# Mutating a minibinder against SecB

A lone arginine supplies the only positively charged side chain in this site on SecB, a preprotein translocase subunit from an unclassified Absiella. A 90-residue helical minibinder faces it, mainly through helices 1 and 2.

Target sequence: MENQPYLFLGFHLEKINFQKNQIEDLQEIRISISSYGYDEEECVFSLSIVIELDYENSKNNEFHYIAGYKIQDEETMEDIKRDKNINDYISVFVSFVIPFIRSNITSITIDSGTAVVLPIINCRTITLDKTIVLSVDK

Starting binder: MKKKKKKDAVFARLLKKPLKYLAKQFENGNVSDEIVKQYSSLLTNFYLLKEEGYLDDEDYEDLEEFEKVAIKFAGFSDDEFDEIVEEIKQ

Predicted structure:
């Protein structure tokens, strides 16, 4: 282990649409990847992540995040240039950021009256064009 | 394609890269809340591969080392791994 293969550059909440009654029960959490990008000059992989919270009678409540990673691993650089294993890289990169997204969503939702805590997520199942649906038990 | 094999060997291999790096950082005394959260999340996902049957003997050896580091430096307990398994089965 000589170099850091993926340097997490941070994340931010880019867009939020959140509107619910304080008493409504959360029914579903949806997680998806809306896009990714790679800056070959800077070797920066960016990932756009959408978390949706579905309440009984609320419109789509969406949290849009962007996360950035400096790629310092040669195999990864080659794979990205060849459009190879992208979904596996996305799963790894989501794994880096998901705990921070969990904290951010909890912080925002607790201020709305009822905290939402993202459960443990099998990030291998998070791929481009695939929405993960997590049912909230009754 | 009919037998359980290392179908997602790429994901396991890719997860090990940052896990090995971060484990070394912990052994060298480089510990922060951010790094602990990253390590914990990556390790959880590697542990999920074990439960899904995607790890080979070398991966199991690496997992044992990652778990030792998590317990020693990152605030994990043996119970946390059992809790992860129980949550996944639900």
């Amino acid at each position: 282990m000589e170099n850091q293969p993926y340097l997490f550059l941070g994340f931010h909440l880019e867009k939020i649409n959140f509107q619910k009654n304080q008493i409504e029960d959360l029914q579903e959490i949806r997680i998806s990847i809306s896009s990714y990008g790679y800056d070959e000059e800077e070797c920066v992989f960016s990932l756009s992540i959408v978390i949706e919270l579905d309440y009984e009678n609320s419109k789509n409540n969406e949290f849009h995040y962007i996360a950035g990673y400096k790629i310092q691993d040669e195999e990864t650089m080659e794979d990205i240039k060849r459009d190879k294993n992208i979904n596996d890289y996305i799963s790894v990169f989501v794994s880096f950021v998901i705990p921070f997204i969990r904290s951010n969503i909890t912080s925002i939702t607790i201020d709305s009256g009822t905290a939402v805590v993202l459960p443990i997520i099998n990030c291998r199942t998070i791929t481009l064009d695939k929405t993960i649906v997590l049912s909230v038990d009754k | 394609m009919k037998k359980k094999k290392k179908k997602d060997a790429v994901f396991a291999r890719l997860l090990k890269k940052p896990l090995k790096y971060l484990a070394k950082q912990f052994e060298n005394g480089n510990v922060s809340d951010e790094i602990v959260k990253q390590y914990s999340s990556l390790l959880t996902n590697f542990y999920l591969l074990k439960e899904e049957g995607y790890l080979d003997d070398e991966d199991y050896e690496d997992l044992e080392e990652f778990e030792k580091v998590a317990i020693k430096f990152a605030g994990f307990s043996d119970d946390e791994f059992d809790e992860i398994v129980e949550e996944i089965k639900q």

All structures and binding effects here are model predictions, and experiments might show otherwise. Each variant is built on and compared with the template, the best design so far. Mutations are always in the binder, and target residues are marked as SecB's.

## Y21->W

Y21, in helix 1, rests against SecB's N3, Q4 and P5. Does Y21->W reduce predicted binding?

No, binding holds, and the template stays. Tryptophan covers the same loop and adds a hydrogen bond to the backbone of SecB's E2. Either aromatic ring seems to suit this spot.

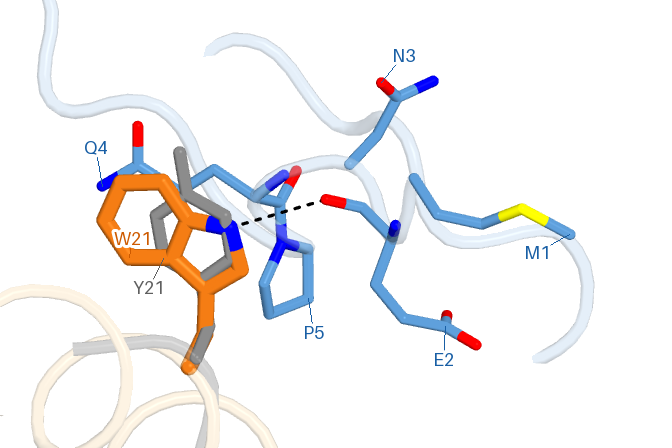
Y21->W beside SecB's E2 to P5, with the old side chain gray, the new one orange and target residues blue. Only one of the repeated predictions is pictured each time, with dashes for its possible hydrogen bonds; some don't hold up in repeat predictions, and the text doesn't count them.

## K17->N

K17, in helix 1, touches SecB's P5 and forms salt bridges with its D73 and E75. Is K17->N predicted to be better, worse or a tie?

Worse. Asparagine keeps only the contact with SecB's P5, and the pose shifts. A short, neutral side chain probably cannot replace lysine beside these acids.

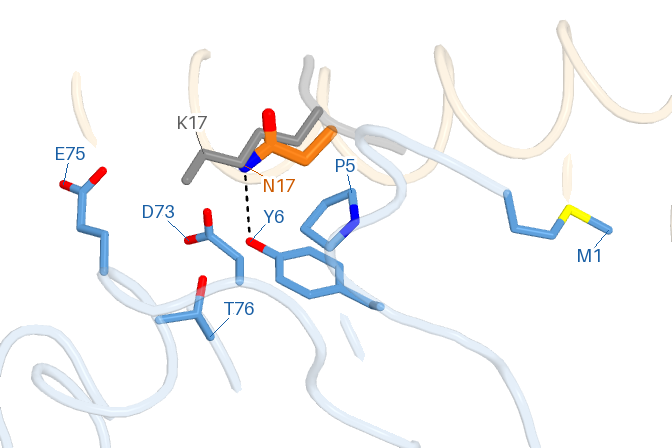
K17->N with SecB's P5, D73 and E75.

## K20->M, Y21->L and N45->V

K20 has no steady partner, Y21 lies on SecB's N-terminal loop, and N45, in helix 2, hydrogen-bonds to the backbone of SecB's C123. Do these mutations improve or worsen predicted binding?

They worsen it greatly, leaving no reliable pose. Losing the ring at 21 or the amide at 45 could matter, but the effects cannot be separated.

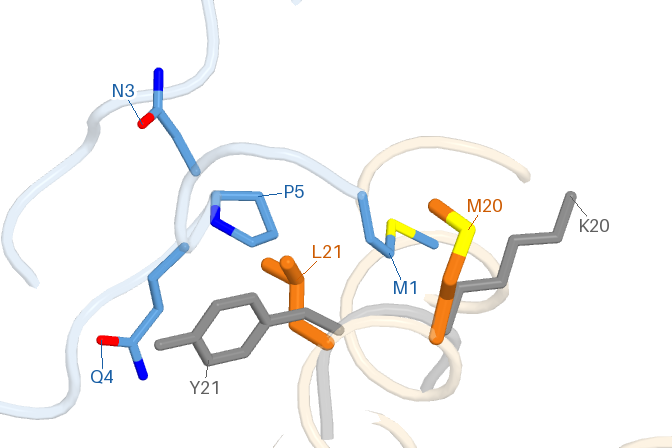
Y21->L and K20->M, overlaid on the template's pose, near SecB's N3, Q4 and P5.

## P18->L, E34->R and L48->A

P18, in helix 1, meets SecB's Y6 and F96. In helix 2, E34 touches SecB's F100 and L48 its N122. Is this variant a predicted upgrade?

No, it is a large downgrade. L18 adds SecB's V92 and R34 keeps its F100, but A48 hardly reaches its N122. K17 also loses its salt bridge to SecB's E75. Crowding at 18 or lost packing at 48 might contribute.

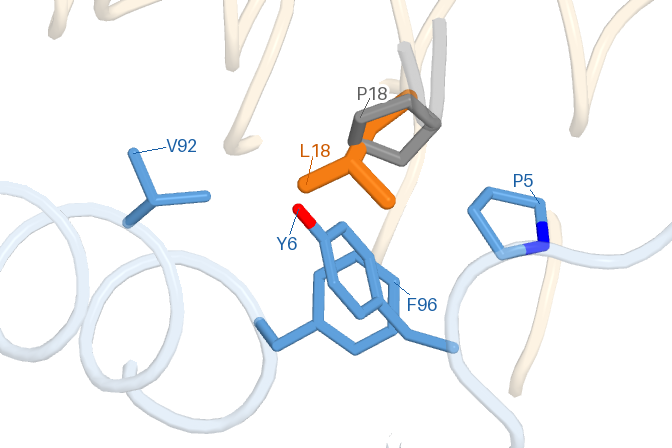
P18->L among SecB's Y6, V92 and F96.

## Y54->E

Y54, in a binder loop, leans on SecB's arginine, R124. If we make Y54->E, do we lose predicted affinity?

No, it is kept, and the template is unchanged. Glutamate adds a salt bridge to SecB's R124. That arginine already pairs with the binder's D8 and E52, so another acid may offer little.

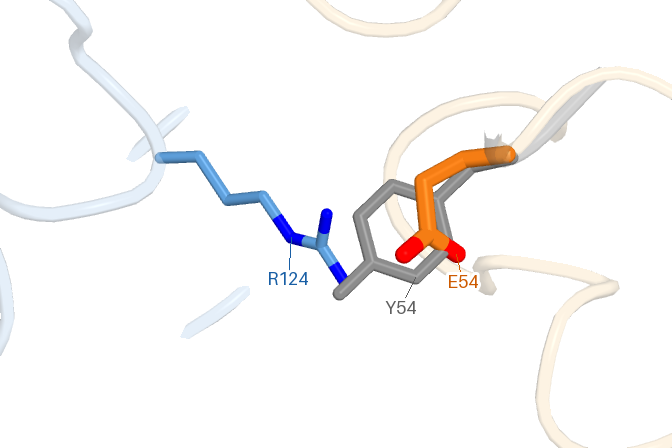
Y54->E beside SecB's R124.

## R13->K, L15->I and S41->L

In helix 1, R13 pairs with SecB's E75 and L15 touches its V92. S41, in helix 2, hydrogen-bonds to the backbone of SecB's S95 and touches its P99. Is the variant's predicted binding weaker or stronger?

Much weaker, in a different pose. K13 reaches SecB's E75, D79 and Y89, I15 moves to its Y6 and F96, and L41 only grazes its Q4. Leucine cannot make serine's side-chain hydrogen bond, one possible cause of the rearrangement.

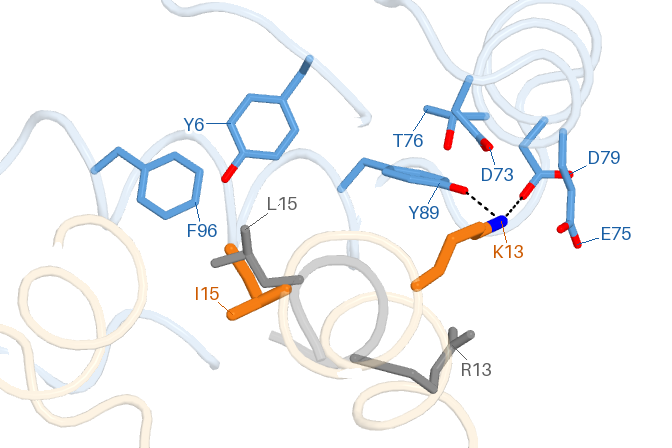
R13->K and L15->I, with the old binder overlaid on the new pose, near SecB's Y6, E75, D79, Y89 and F96.

## Q38->N, S41->Q and N45->L

Q38, in helix 2, sits against SecB's F8, F96 and F100, while S41 and N45 hydrogen-bond to the target's backbone. Do these mutations reduce predicted binding?

Yes, sharply, and no dependable pose emerges. Disturbing the small polar residues at 41 and 45 may undo their close fit, though shortening 38 could also contribute.

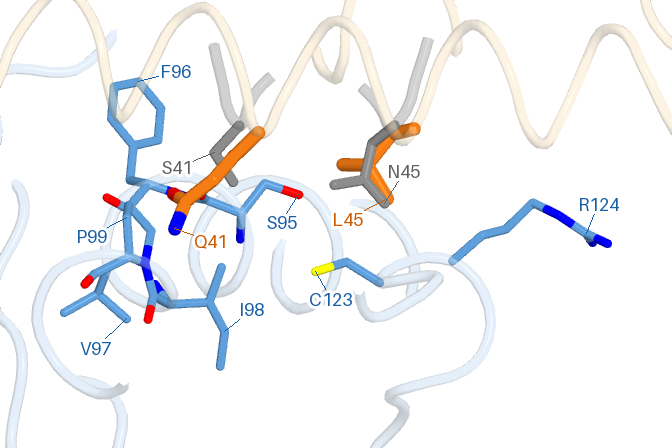
N45->L and S41->Q, overlaid on the template's pose, near SecB's S95, P99 and C123.

## K17->M

K17 pairs with SecB's D73 and E75. Does K17->M come out better, worse or tied in the prediction?

Far worse. Methionine lies against SecB's P5 and Y6 but forms no salt bridges. It roughly matches lysine's length, so together with the asparagine result this suggests that the positive charge matters.

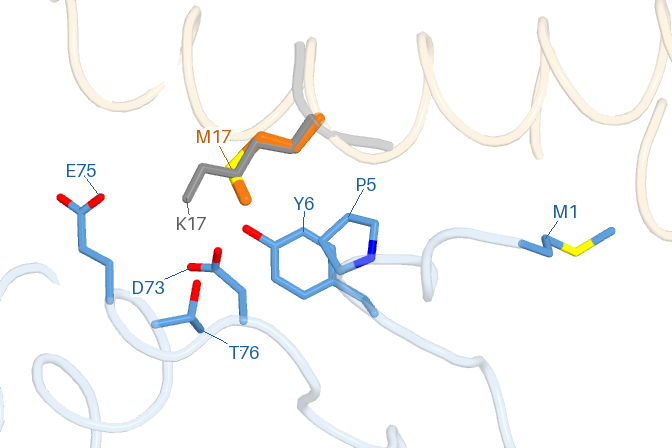
K17->M with SecB's P5, Y6, D73 and E75.

## Q38->I

Q38 faces SecB's F8, F96 and F100. Is Q38->I expected to improve or worsen binding?

It improves it, and this variant becomes the template. Isoleucine touches the same rings, and the binder's L42 gains contact with SecB's S95. A nonpolar side chain probably suits this aromatic cluster better than an amide does.

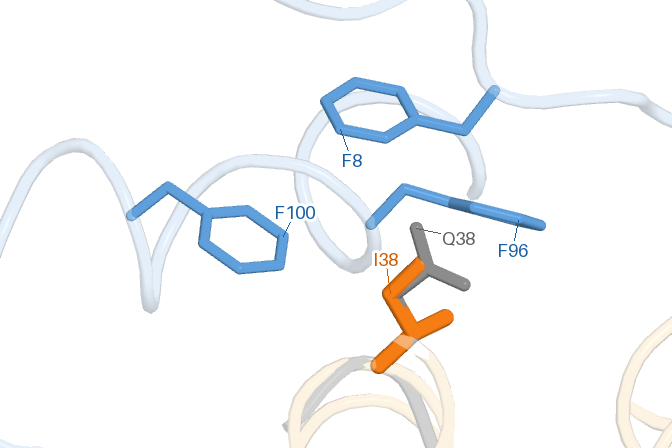
Q38->I against SecB's F8, F96 and F100.

## D8->V, P18->A and Y21->W

D8, in helix 1, forms a salt bridge with SecB's R124. P18 touches SecB's Y6 and F96, and Y21 its N-terminal loop. Is this set a predicted upgrade over the template?

Yes, and all three mutations are carried forward. V8 touches SecB's R124 without the salt bridge, A18 keeps proline's partners, and W21 covers SecB's E2, Q4 and P5. Replacing proline may steady helix 1, but no mutation can take sole credit. Y21->W alone was neutral on the starting design.

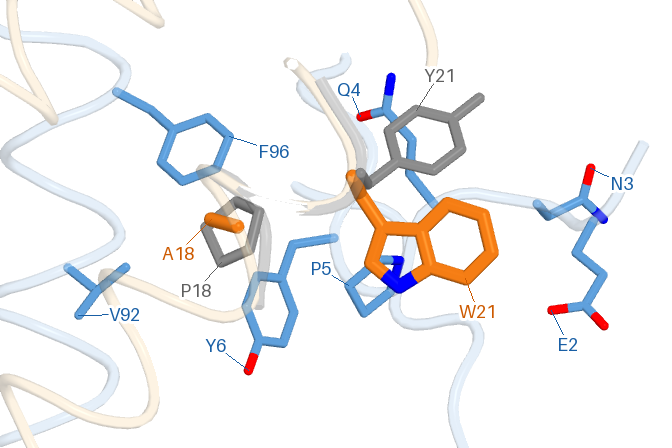
Y21->W and P18->A near SecB's E2, Q4, P5, Y6 and F96.

## F11->Y

F11, in helix 1, nestles against SecB's S91, V92 and R124. If we make F11->Y, does predicted affinity fall?

No, it stays level, and the template keeps F11. Tyrosine has the same partners, so the ring probably does the work and the hydroxyl adds little.

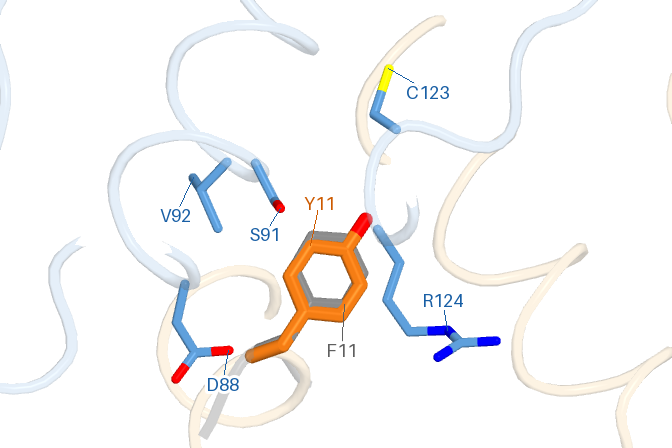
F11->Y with SecB's S91, V92 and R124.

## E34->Q

E34 rests on SecB's F100. Is the binder with E34->Q predicted to bind more weakly or more strongly?

Neither, so E34 stays. Glutamine touches SecB's F8 as well as its F100. The negative charge appears dispensable here.

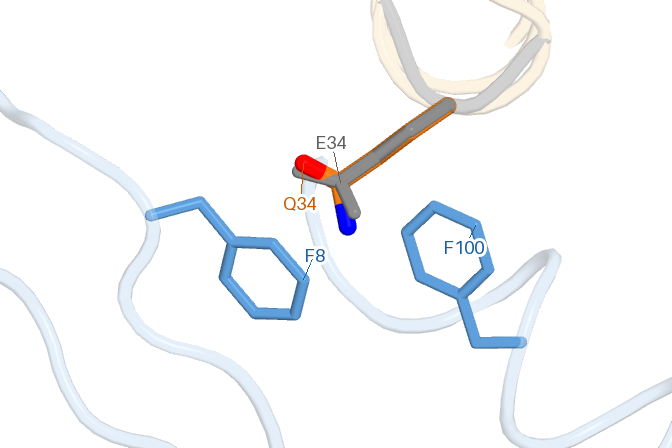
E34->Q beside SecB's F8 and F100.

## K7->E, L14->V and D78->A

In helix 1, K7 sits near SecB's like-charged R124, and L14 contacts its D88 and Y89. D78, in helix 4, has no lasting target contact. Do these mutations reduce predicted binding?

No, binding holds, and the template stands. E7 removes the like-charge pairing but finds no steady partner, and A78 has none either. V14 meets SecB's Y6, Y89 and V92. The effects may be small or may cancel.

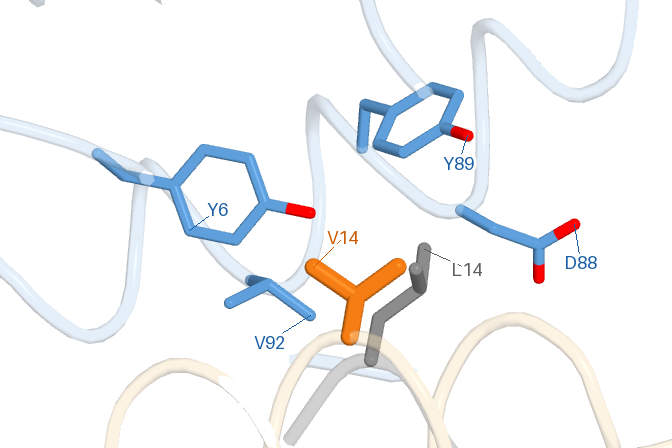
L14->V among SecB's Y6, D88, Y89 and V92.

## K17->Y, S41->T and E52->Y

K17 pairs with SecB's D73 and E75, and S41 bonds to the backbone of its S95. E52, in helix 2, hydrogen-bonds to SecB's N122 and pairs with its R124. Is the prediction for this variant better, worse or a tie?

Far worse, with no trustworthy pose. Losing the charge at 17 fits the earlier results there, but the other mutations may share the blame.

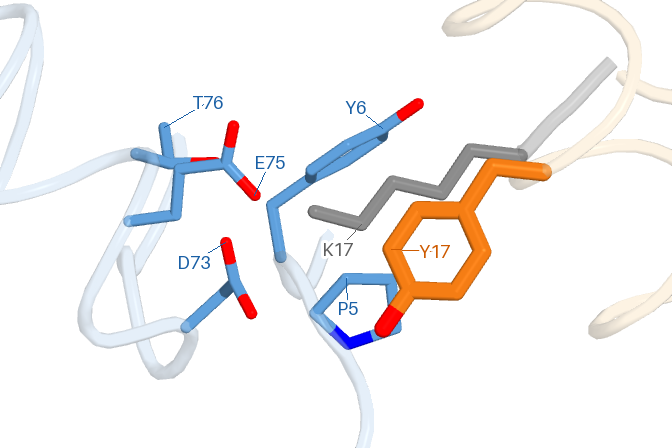
K17->Y near SecB's P5, D73 and E75.

## K7->L, F11->M and I38->V

K7 lies near SecB's R124, F11 against its S91, V92 and R124, and I38 against its phenylalanine cluster. Do these mutations improve or worsen modelled binding?

They worsen it severely, and the pose becomes uncertain. Removing the ring at 11 and trimming 38 may loosen the packing of both helices, though none of the mutations is tested alone.

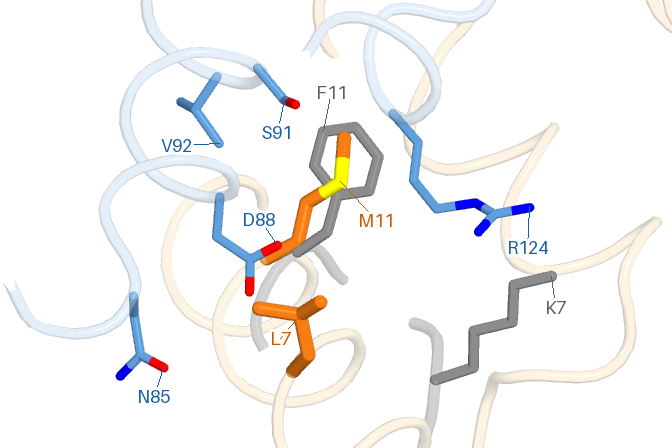
F11->M and K7->L near SecB's S91, V92 and R124.

## L14->V

L14 contacts SecB's D88 and Y89. Is L14->V by itself a predicted upgrade?

No, it is a sideways move, so L14 stays. Valine again meets SecB's Y6, Y89 and V92, while A18 loses touch with that Y6. The contacts seem to redistribute with no net gain.

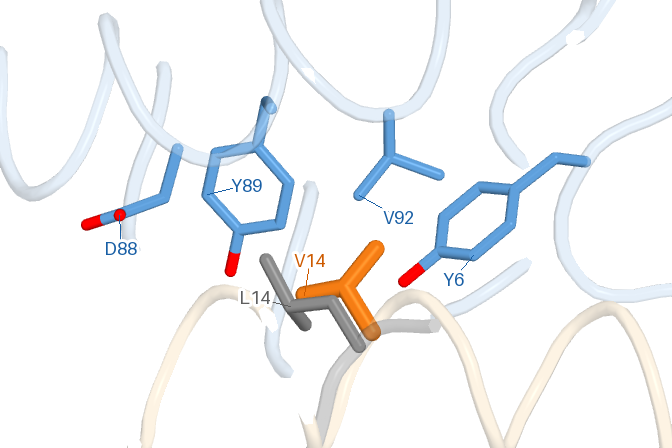
L14->V with SecB's Y6, D88, Y89 and V92.

## What does SecB want from a binder?

The best design carries D8->V, P18->A, Y21->W and Q38->I. Its interface is modelled with confidence, and its predicted binding is far better than the starting design's.

Final binder: MKKKKKKVAVFARLLKKALKWLAKQFENGNVSDEIVKIYSSLLTNFYLLKEEGYLDDEDYEDLEEFEKVAIKFAGFSDDEFDEIVEEIKQ

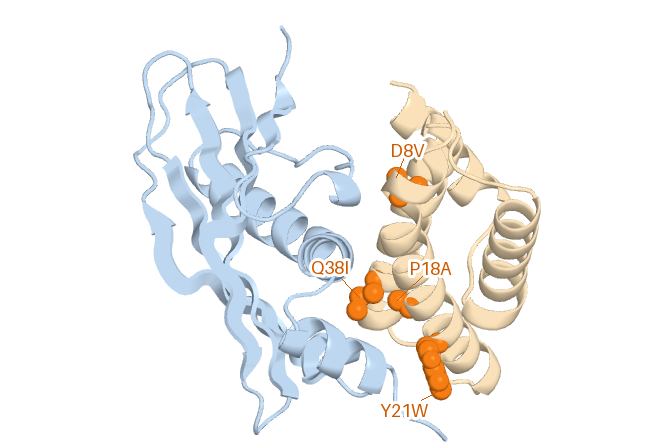
The final complex, with SecB pale blue, the binder pale orange and the side chains that differ from the start as orange spheres.

The predictions most clearly favor lysine at binder position 17, beside SecB's D73 and E75, and isoleucine at 38, against its F8, F96 and F100. Either aromatic tried serves at 11 and at 21, and leucine or valine at 14. Valine at 8 and alanine at 18 are favored as part of a set with W21.

The predictions also favor keeping the polar S41, N45 and E52, along with L48, though these were only changed in groups. They argue against neutral residues at 17 and, less certainly, bulkier ones at 41. Adding acids near SecB's R124 brings no predicted gain.